Engineer: The target is the ribosomal processing cysteine protease Prp from Eubacteriales: MIDVTVRKDRLTVSGHAMYAPHGQDIVCAGVSSLVRTLIRSIEDLTRDEIEYEVSPGWVDIQYGNLSEKARTLVDSFFVGICLMADEFPEYVRIV

The starting design is an 82-residue minibinder: QLTYSAVMNAFADRVLRRAGAGDPRTRRLVSLIRELGRAGDAGDDEEADRVMRILAEIAKTNPYAQSALDKYRAFHNLYVDD

This is the structural model for those sequences.
Amino acid sequence: MIDVTVRKDRLTVSGHAMYAPHGQDIVCAGVSSLVRTLIRSIEDLTRDEIEYEVSPGWVDIQYGNLSEKARTLVDSFFVGICLMADEFPEYVRIV
Amino acid sequence: QLTYSAVMNAFADRVLRRAGAGDPRTRRLVSLIRELGRAGDAGDDEEADRVMRILAEIAKTNPYAQSALDKYRAFHNLYVDD
């Protein structure tokens, strides 16, 4: 199970889907792609500064008062995670 | 900016596709999900709580209702200081 939290000043992703063997887990790959896109998009498309840690089974992204651009990117991430949770409800949960 | 209705209506549309729009119980569930989105947009916490209590009862037997509650709460937490 992957647990995702998105808060006003913090975003976390914890756990593993265990949908398929390593290298074939499309649920883990999908969530990882959303996380990496969010981080890169804030860095490349906004002037916001964020702090983050990415390690096996754990992502922690910390941000302050986000610009409108960065907030839009976090909103986009929320949309993507909702799609993942809808498609894979036994593997992705929004908490 | 993403709104409560945008989140909830997108999910309501997915429920209609998966559970079938011909079932009156599905249509009632979808109506409640959309109503919850409107309450959130209006900042009407009393109405949102009323609808959430109804959805919580449905969620005892319908996982779509639980998913709606989870999405509403998660989105609410994104925009409201806890």

How does it sit?

Analyst: It binds through helices 1 and 4 and its N-terminal loop. Binder Val7, Ala74 and Phe75 surround target Phe78, while binder Leu2 rests against target Asp75 and Val79. Binder Arg14 and Lys71 form salt bridges with target Asp86, and binder Leu78 meets target Val6 and Arg71. Every structure and binding verdict here comes from computation rather than experiment.

Engineer: Take the best design so far as the reference, replacing it only when a mutant beats it. Should I worry that K71M might wreck binding?

Analyst: Yes, binding is predicted to worsen greatly. Lys71, in helix 4, lies against target Cys82 and pairs with Asp86. Methionine cannot supply that charge, which may explain the loss, but the mutant's placement is too uncertain to describe.

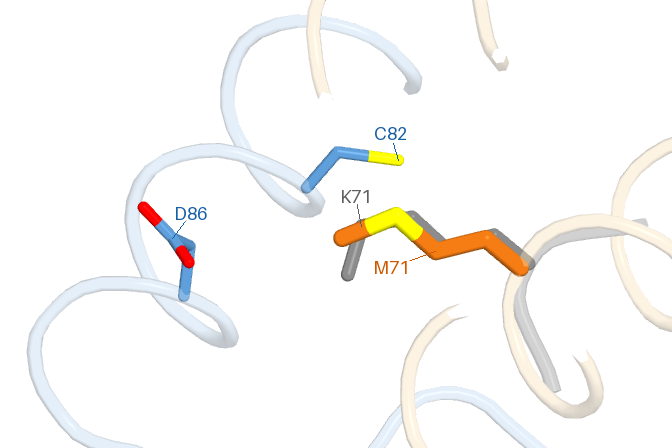
K71M beside target Cys82 and Asp86, with the old side chain gray, the new one orange and target residues blue. The close-ups each come from a single predicted structure, whose polar contacts are dashed; the discussion ignores those that don't recur across predictions.

Engineer: Would N77R bind better or worse than the reference?

Analyst: Better, by prediction, so it is carried forward. This helix 4 position keeps touching target Arg7 and gains a hydrogen bond to the backbone of target Val95. Arginine's reach apparently outweighs having two positive charges close together.

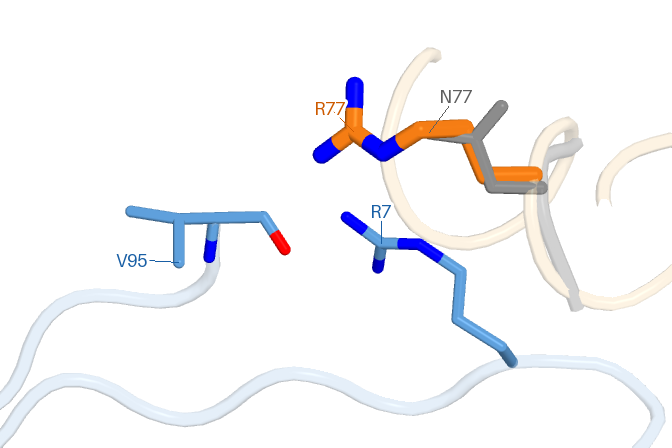
N77R with target Arg7 and Val95.

Engineer: Estimate whether Y79R improves, impairs or maintains binding.

Analyst: It is expected to improve binding, and joins the reference. Tyr79, in helix 4, hydrogen-bonds to target Asp75 in the starting design, but with N77R present it only grazes target Lys8 and Arg71. Arginine forms a salt bridge with Asp75. Binder Arg14 also switches its bridge from target Asp86 to Glu87, so the cause may not be purely local.

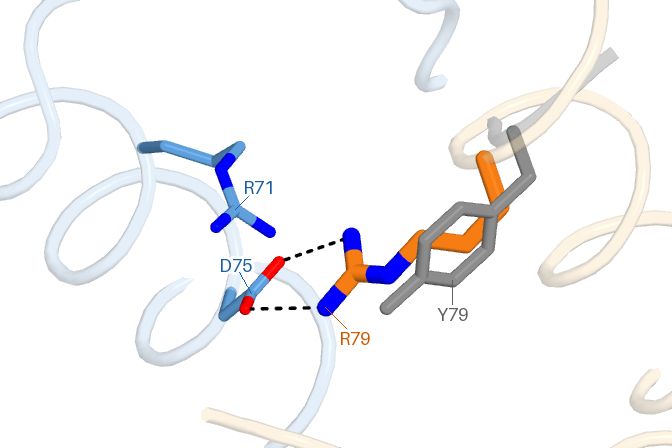
Y79R with target Arg71 and Asp75.

Engineer: Is F11H an improvement or a regression?

Analyst: A predicted improvement, so the reference now carries N77R, Y79R and F11H. Phe11, in helix 1, presses against target Asp86, whereas histidine only brushes it. Binder Arg14 returns its salt bridge to Asp86, and both it and binder Arg18 lose their bridges to target Glu87. A smaller, polar ring may suit this acidic spot better.

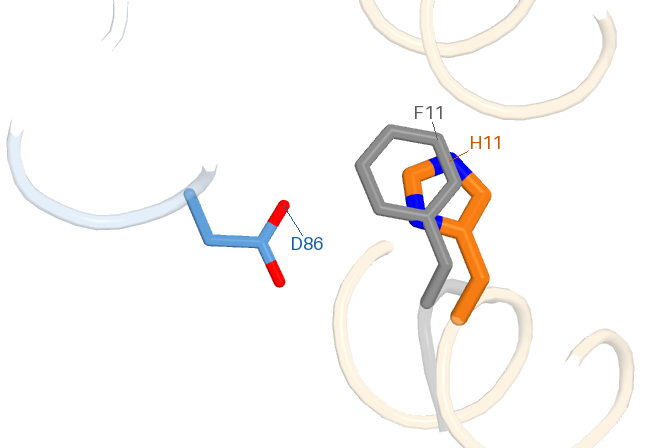
F11H with target Asp86.

Engineer: I'm worried D81S might wreck binding. Should I be?

Analyst: No, it seems to leave predicted binding alone. Aspartate and serine both just skim target Lys8 from the binder's C-terminal tail, so that charge probably contributes little.

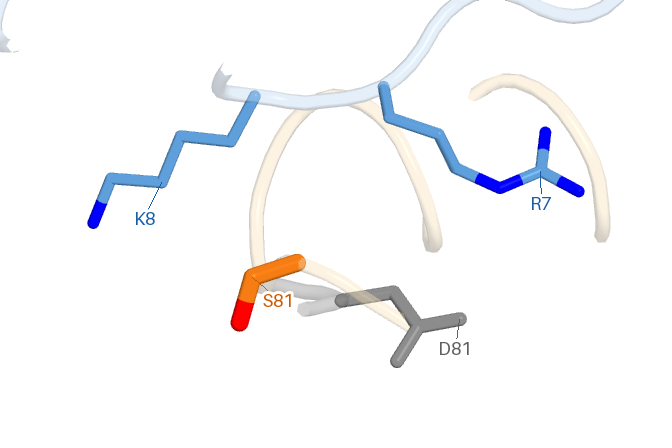
D81S with target Arg7 and Lys8.

Engineer: Would the L2G mutant bind better or worse?

Analyst: Far worse than the reference, as modelled. Leu2 nestles against target Asp75 and Val79, and its backbone hydrogen-bonds to Asp75. Glycine holds no lasting contact, and helix 4 contacts shift, with binder Ala74 leaving target Ile94. The leucine side chain probably anchors the loop so that its backbone can bond.

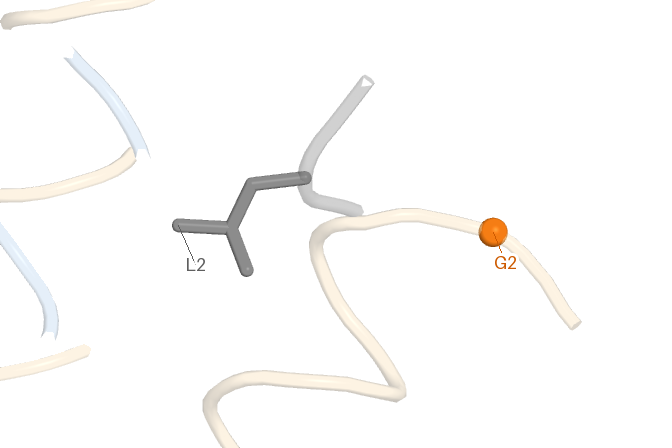
L2G, with the old binder laid onto the new pose.

Engineer: What is your estimate for F75K?

Analyst: It is expected to impair binding severely. Lysine still reaches target Phe78 from helix 4, but binder Leu78 loses its contact with that ring, and binder Arg79 its bridge to target Asp75. A flexible, charged chain seems a poor substitute for one aromatic ring against another.

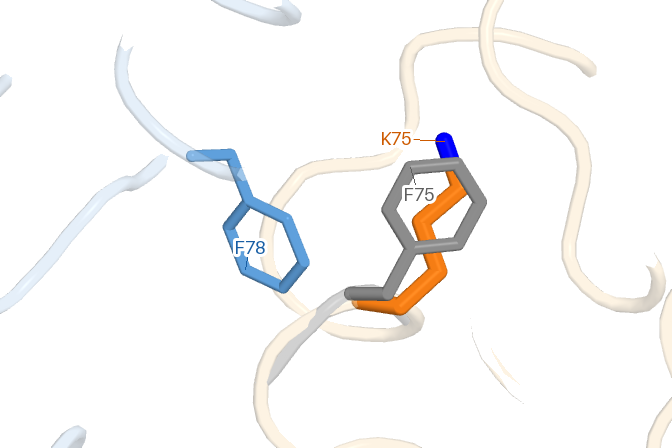
F75K with target Phe78.

Engineer: In terms of binding, is L2K an improvement or a regression?

Analyst: A large predicted regression. Like glycine, lysine gives up the loop's hold on target Asp75 and Val79. New contacts, including a backbone hydrogen bond between binder Leu78 and target Lys8, don't compensate. This suggests the position needs hydrophobic bulk, which length alone cannot provide.

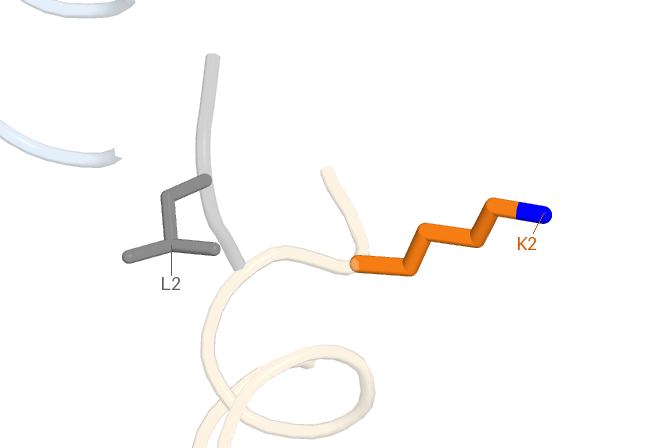
L2K, with the old binder superimposed on the new pose.

Engineer: Should I be concerned about K71I?

Analyst: Yes, binding is predicted to fall sharply. Isoleucine keeps the contact with target Cys82 but loses the salt bridge to Asp86, and binder Arg14 loses its bond to that aspartate's backbone. Gains elsewhere, including a hydrogen bond from binder His11 to Asp86, don't rescue it. Together with K71M, this points to lysine's charge as the important feature.

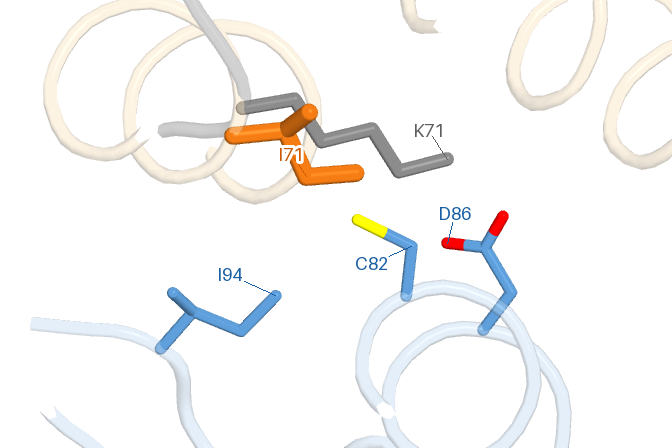
K71I with target Cys82, Asp86 and Ile94.

Engineer: Would V7F bind better or worse than the reference?

Analyst: Worse, by prediction. Val7, in helix 1, touches target Phe78, and phenylalanine reaches Cys82 as well. However, binder Lys71 loses Cys82, binder Leu2 loses target Val79, and binder Arg14 loses its bond to the target backbone. The ring appears to crowd its neighbours.

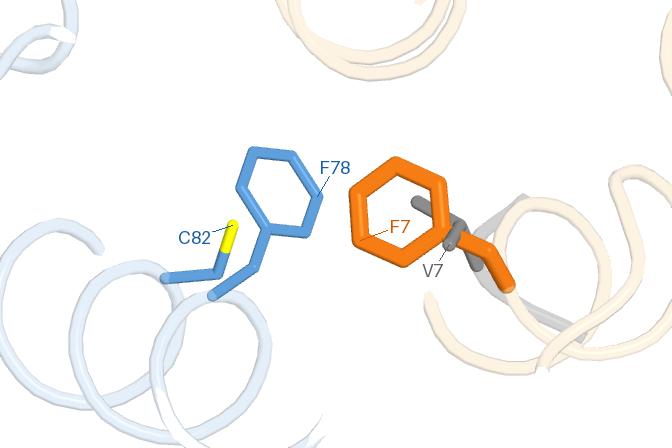
V7F with target Phe78 and Cys82.

Engineer: Does D82W improve, impair or maintain binding?

Analyst: It is expected to maintain it. The binder's terminal aspartate hardly meets target Arg7, while tryptophan spreads over target Lys8, Leu66, Arg71 and Val74. The contacts don't explain why that brings no benefit.

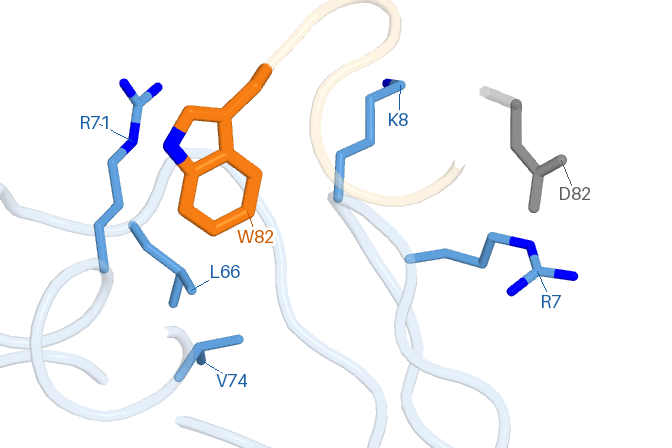
D82W with target Arg7, Lys8, Leu66, Arg71 and Val74, the old binder laid onto the new pose.

Engineer: Is V7E an improvement or a regression over the reference?

Analyst: A computed regression. Glutamate keeps valine's contact with target Phe78 and adds Cys82. The likely cost is placing a charge against a largely nonpolar patch, with less access to water.

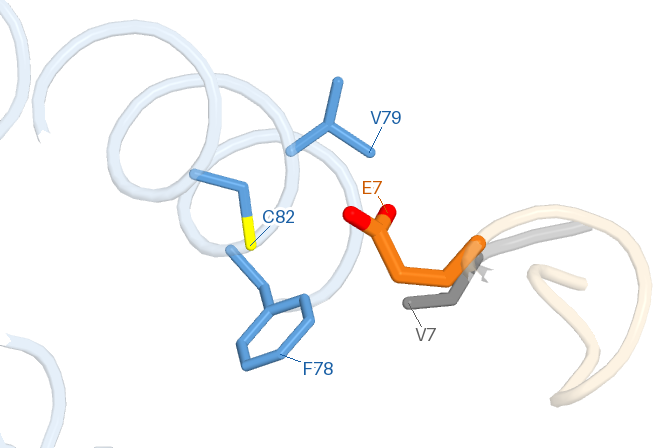
V7E with target Phe78, Val79 and Cys82.

Engineer: I'm worried the Q1D mutation might hurt. Should I be?

Analyst: No, predicted binding stays about the same. The binder's first residue goes from lightly touching target Arg71 and Asp75 to forming a salt bridge with Arg71. It also sits near the negative Asp75, so attraction and repulsion may cancel.

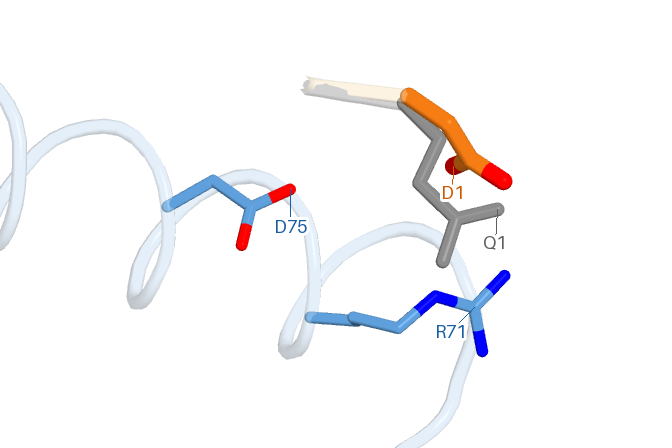
Q1D with target Arg71 and Asp75.

Engineer: Would L78P bind better or worse?

Analyst: Far worse, as modelled. In the reference, Leu78 fits against target Val6 and Phe78, whereas proline only grazes target Arg71. Binder Arg77 also loses its packing against target Arg7, and binder Arg79 its salt bridge. Proline removes a hydrophobic contact and, lacking a backbone amide hydrogen, may distort the end of helix 4.

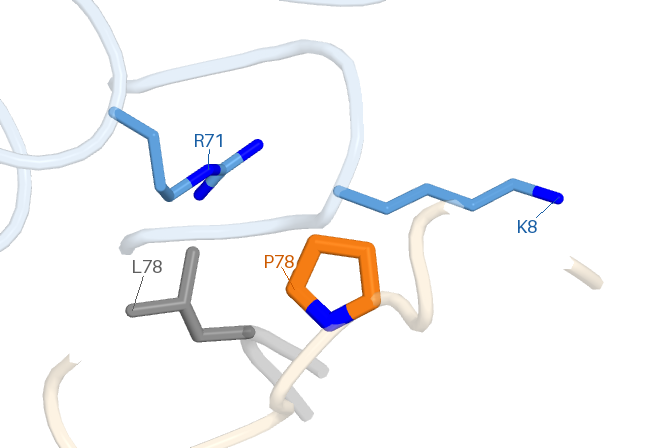
L78P with target Lys8 and Arg71, the old binder laid onto the new pose.

Engineer: Estimate the effect of Q1M.

Analyst: Binding is expected to hold steady. Methionine lies against target Arg71 more fully than glutamine does, but the chain's tip may be too mobile for that to matter.

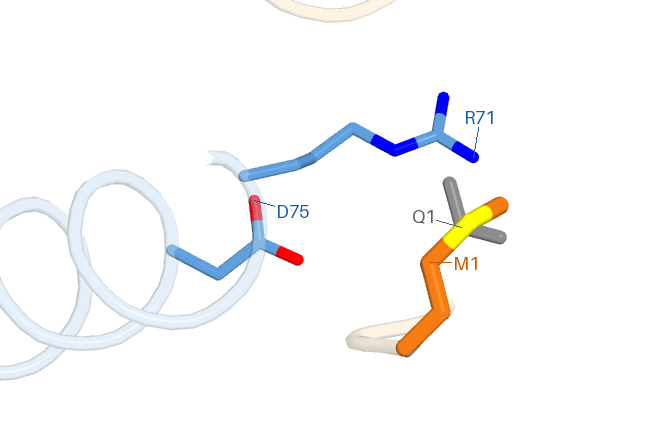
Q1M with target Arg71 and Asp75.

Engineer: Is R79L an improvement or a regression?

Analyst: Neither; it is predicted to perform on par, so Arg79 stays. Leucine loses the bridge to target Asp75 and only brushes Lys8 and Arg71. Meanwhile, binder Leu2 picks up target Phe78, and binder Leu78 gains target Arg71 and a backbone bond to Lys8. Either these compensate, or the earlier gain from Y79R owes something to removing tyrosine.

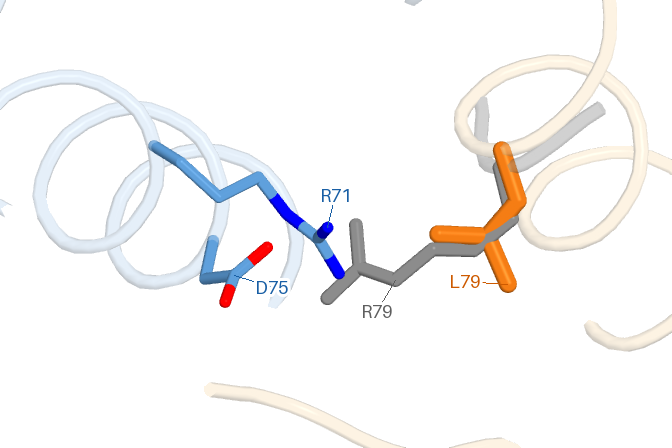
R79L with target Arg71 and Asp75.

Engineer: Should I worry about V7Y?

Analyst: Yes, binding is predicted to be much worse. Like phenylalanine, tyrosine reaches beyond target Phe78 to Cys82, while binder Lys71 loses Cys82 and binder Leu2 loses target Val79. Binder Ala74 also loses target Ile94. There seems to be too little room for an aromatic ring.

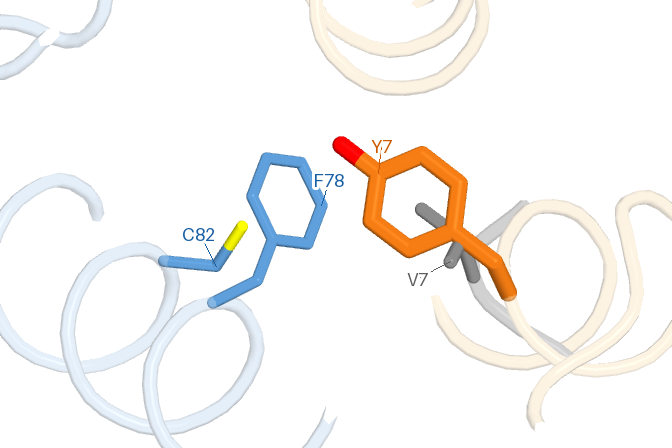
V7Y with target Phe78 and Cys82.

Engineer: Would T26V bind better or worse than the reference?

Analyst: Neither; the prediction is about the same. This position is in helix 2, where neither threonine nor valine keeps contact with the target.

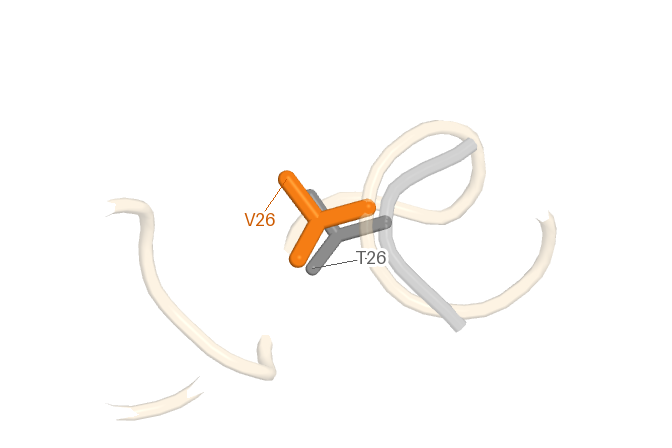
T26V in close-up.

Engineer: Does F75V improve, impair or maintain binding?

Analyst: It is expected to impair it greatly. Valine still touches target Phe78, but binder Arg79 loses its bridge to target Asp75. Since R79L tolerates losing that bridge, the missing aromatic surface is the likelier cause, as with F75K.

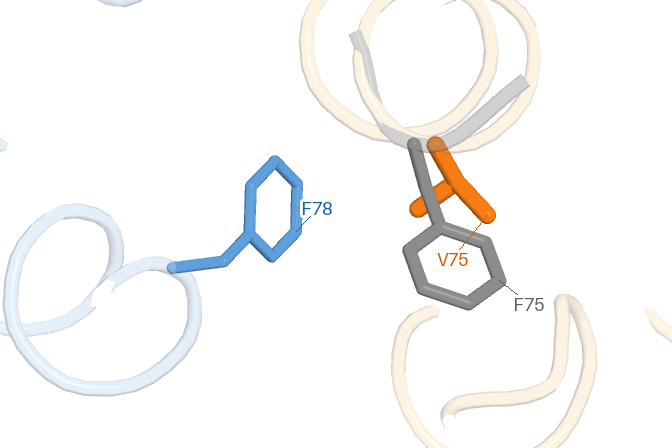
F75V with target Phe78.

Engineer: Which design comes out best overall?

Analyst: The one carrying F11H, N77R and Y79R. It has a confidently modelled interface and is predicted to bind far better than the start: QLTYSAVMNAHADRVLRRAGAGDPRTRRLVSLIRELGRAGDAGDDEEADRVMRILAEIAKTNPYAQSALDKYRAFHRLRVDD

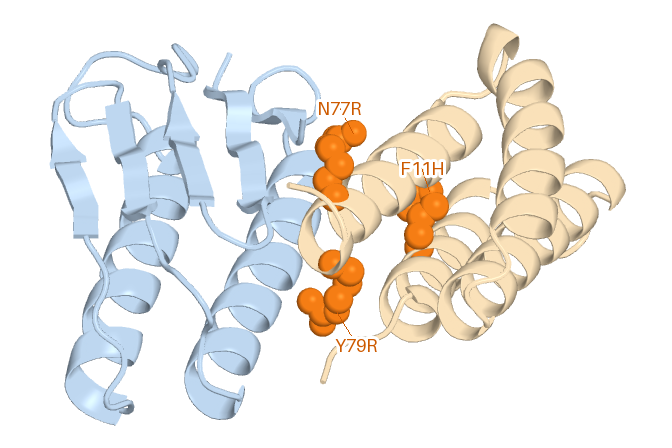
The whole final complex, with the target pale blue, the binder pale orange and side chains that differ from the start as orange spheres.

Engineer: So what does this target want from a binder?

Analyst: The predictions favor a closely fitted hydrophobic cluster around target Phe78. The binder supplies a compact Val7, a small Ala74, an aromatic Phe75 and a helix-friendly Leu78, while its Leu2 holds the loop against target Asp75 and Val79.

At target Asp86, they favor positive charge from binder Lys71 and Arg14, with histidine over phenylalanine at binder position 11. At the end of helix 4, they favor Arg77 reaching the backbone of target Val95, while position 79 does about equally well with arginine or leucine.

They argue against aromatic rings or negative charge at binder position 7, glycine or lysine at 2, losing the charge at 71 or the ring at 75, and proline at 78. Extra contacts at the very tips of the chain bring no predicted gain.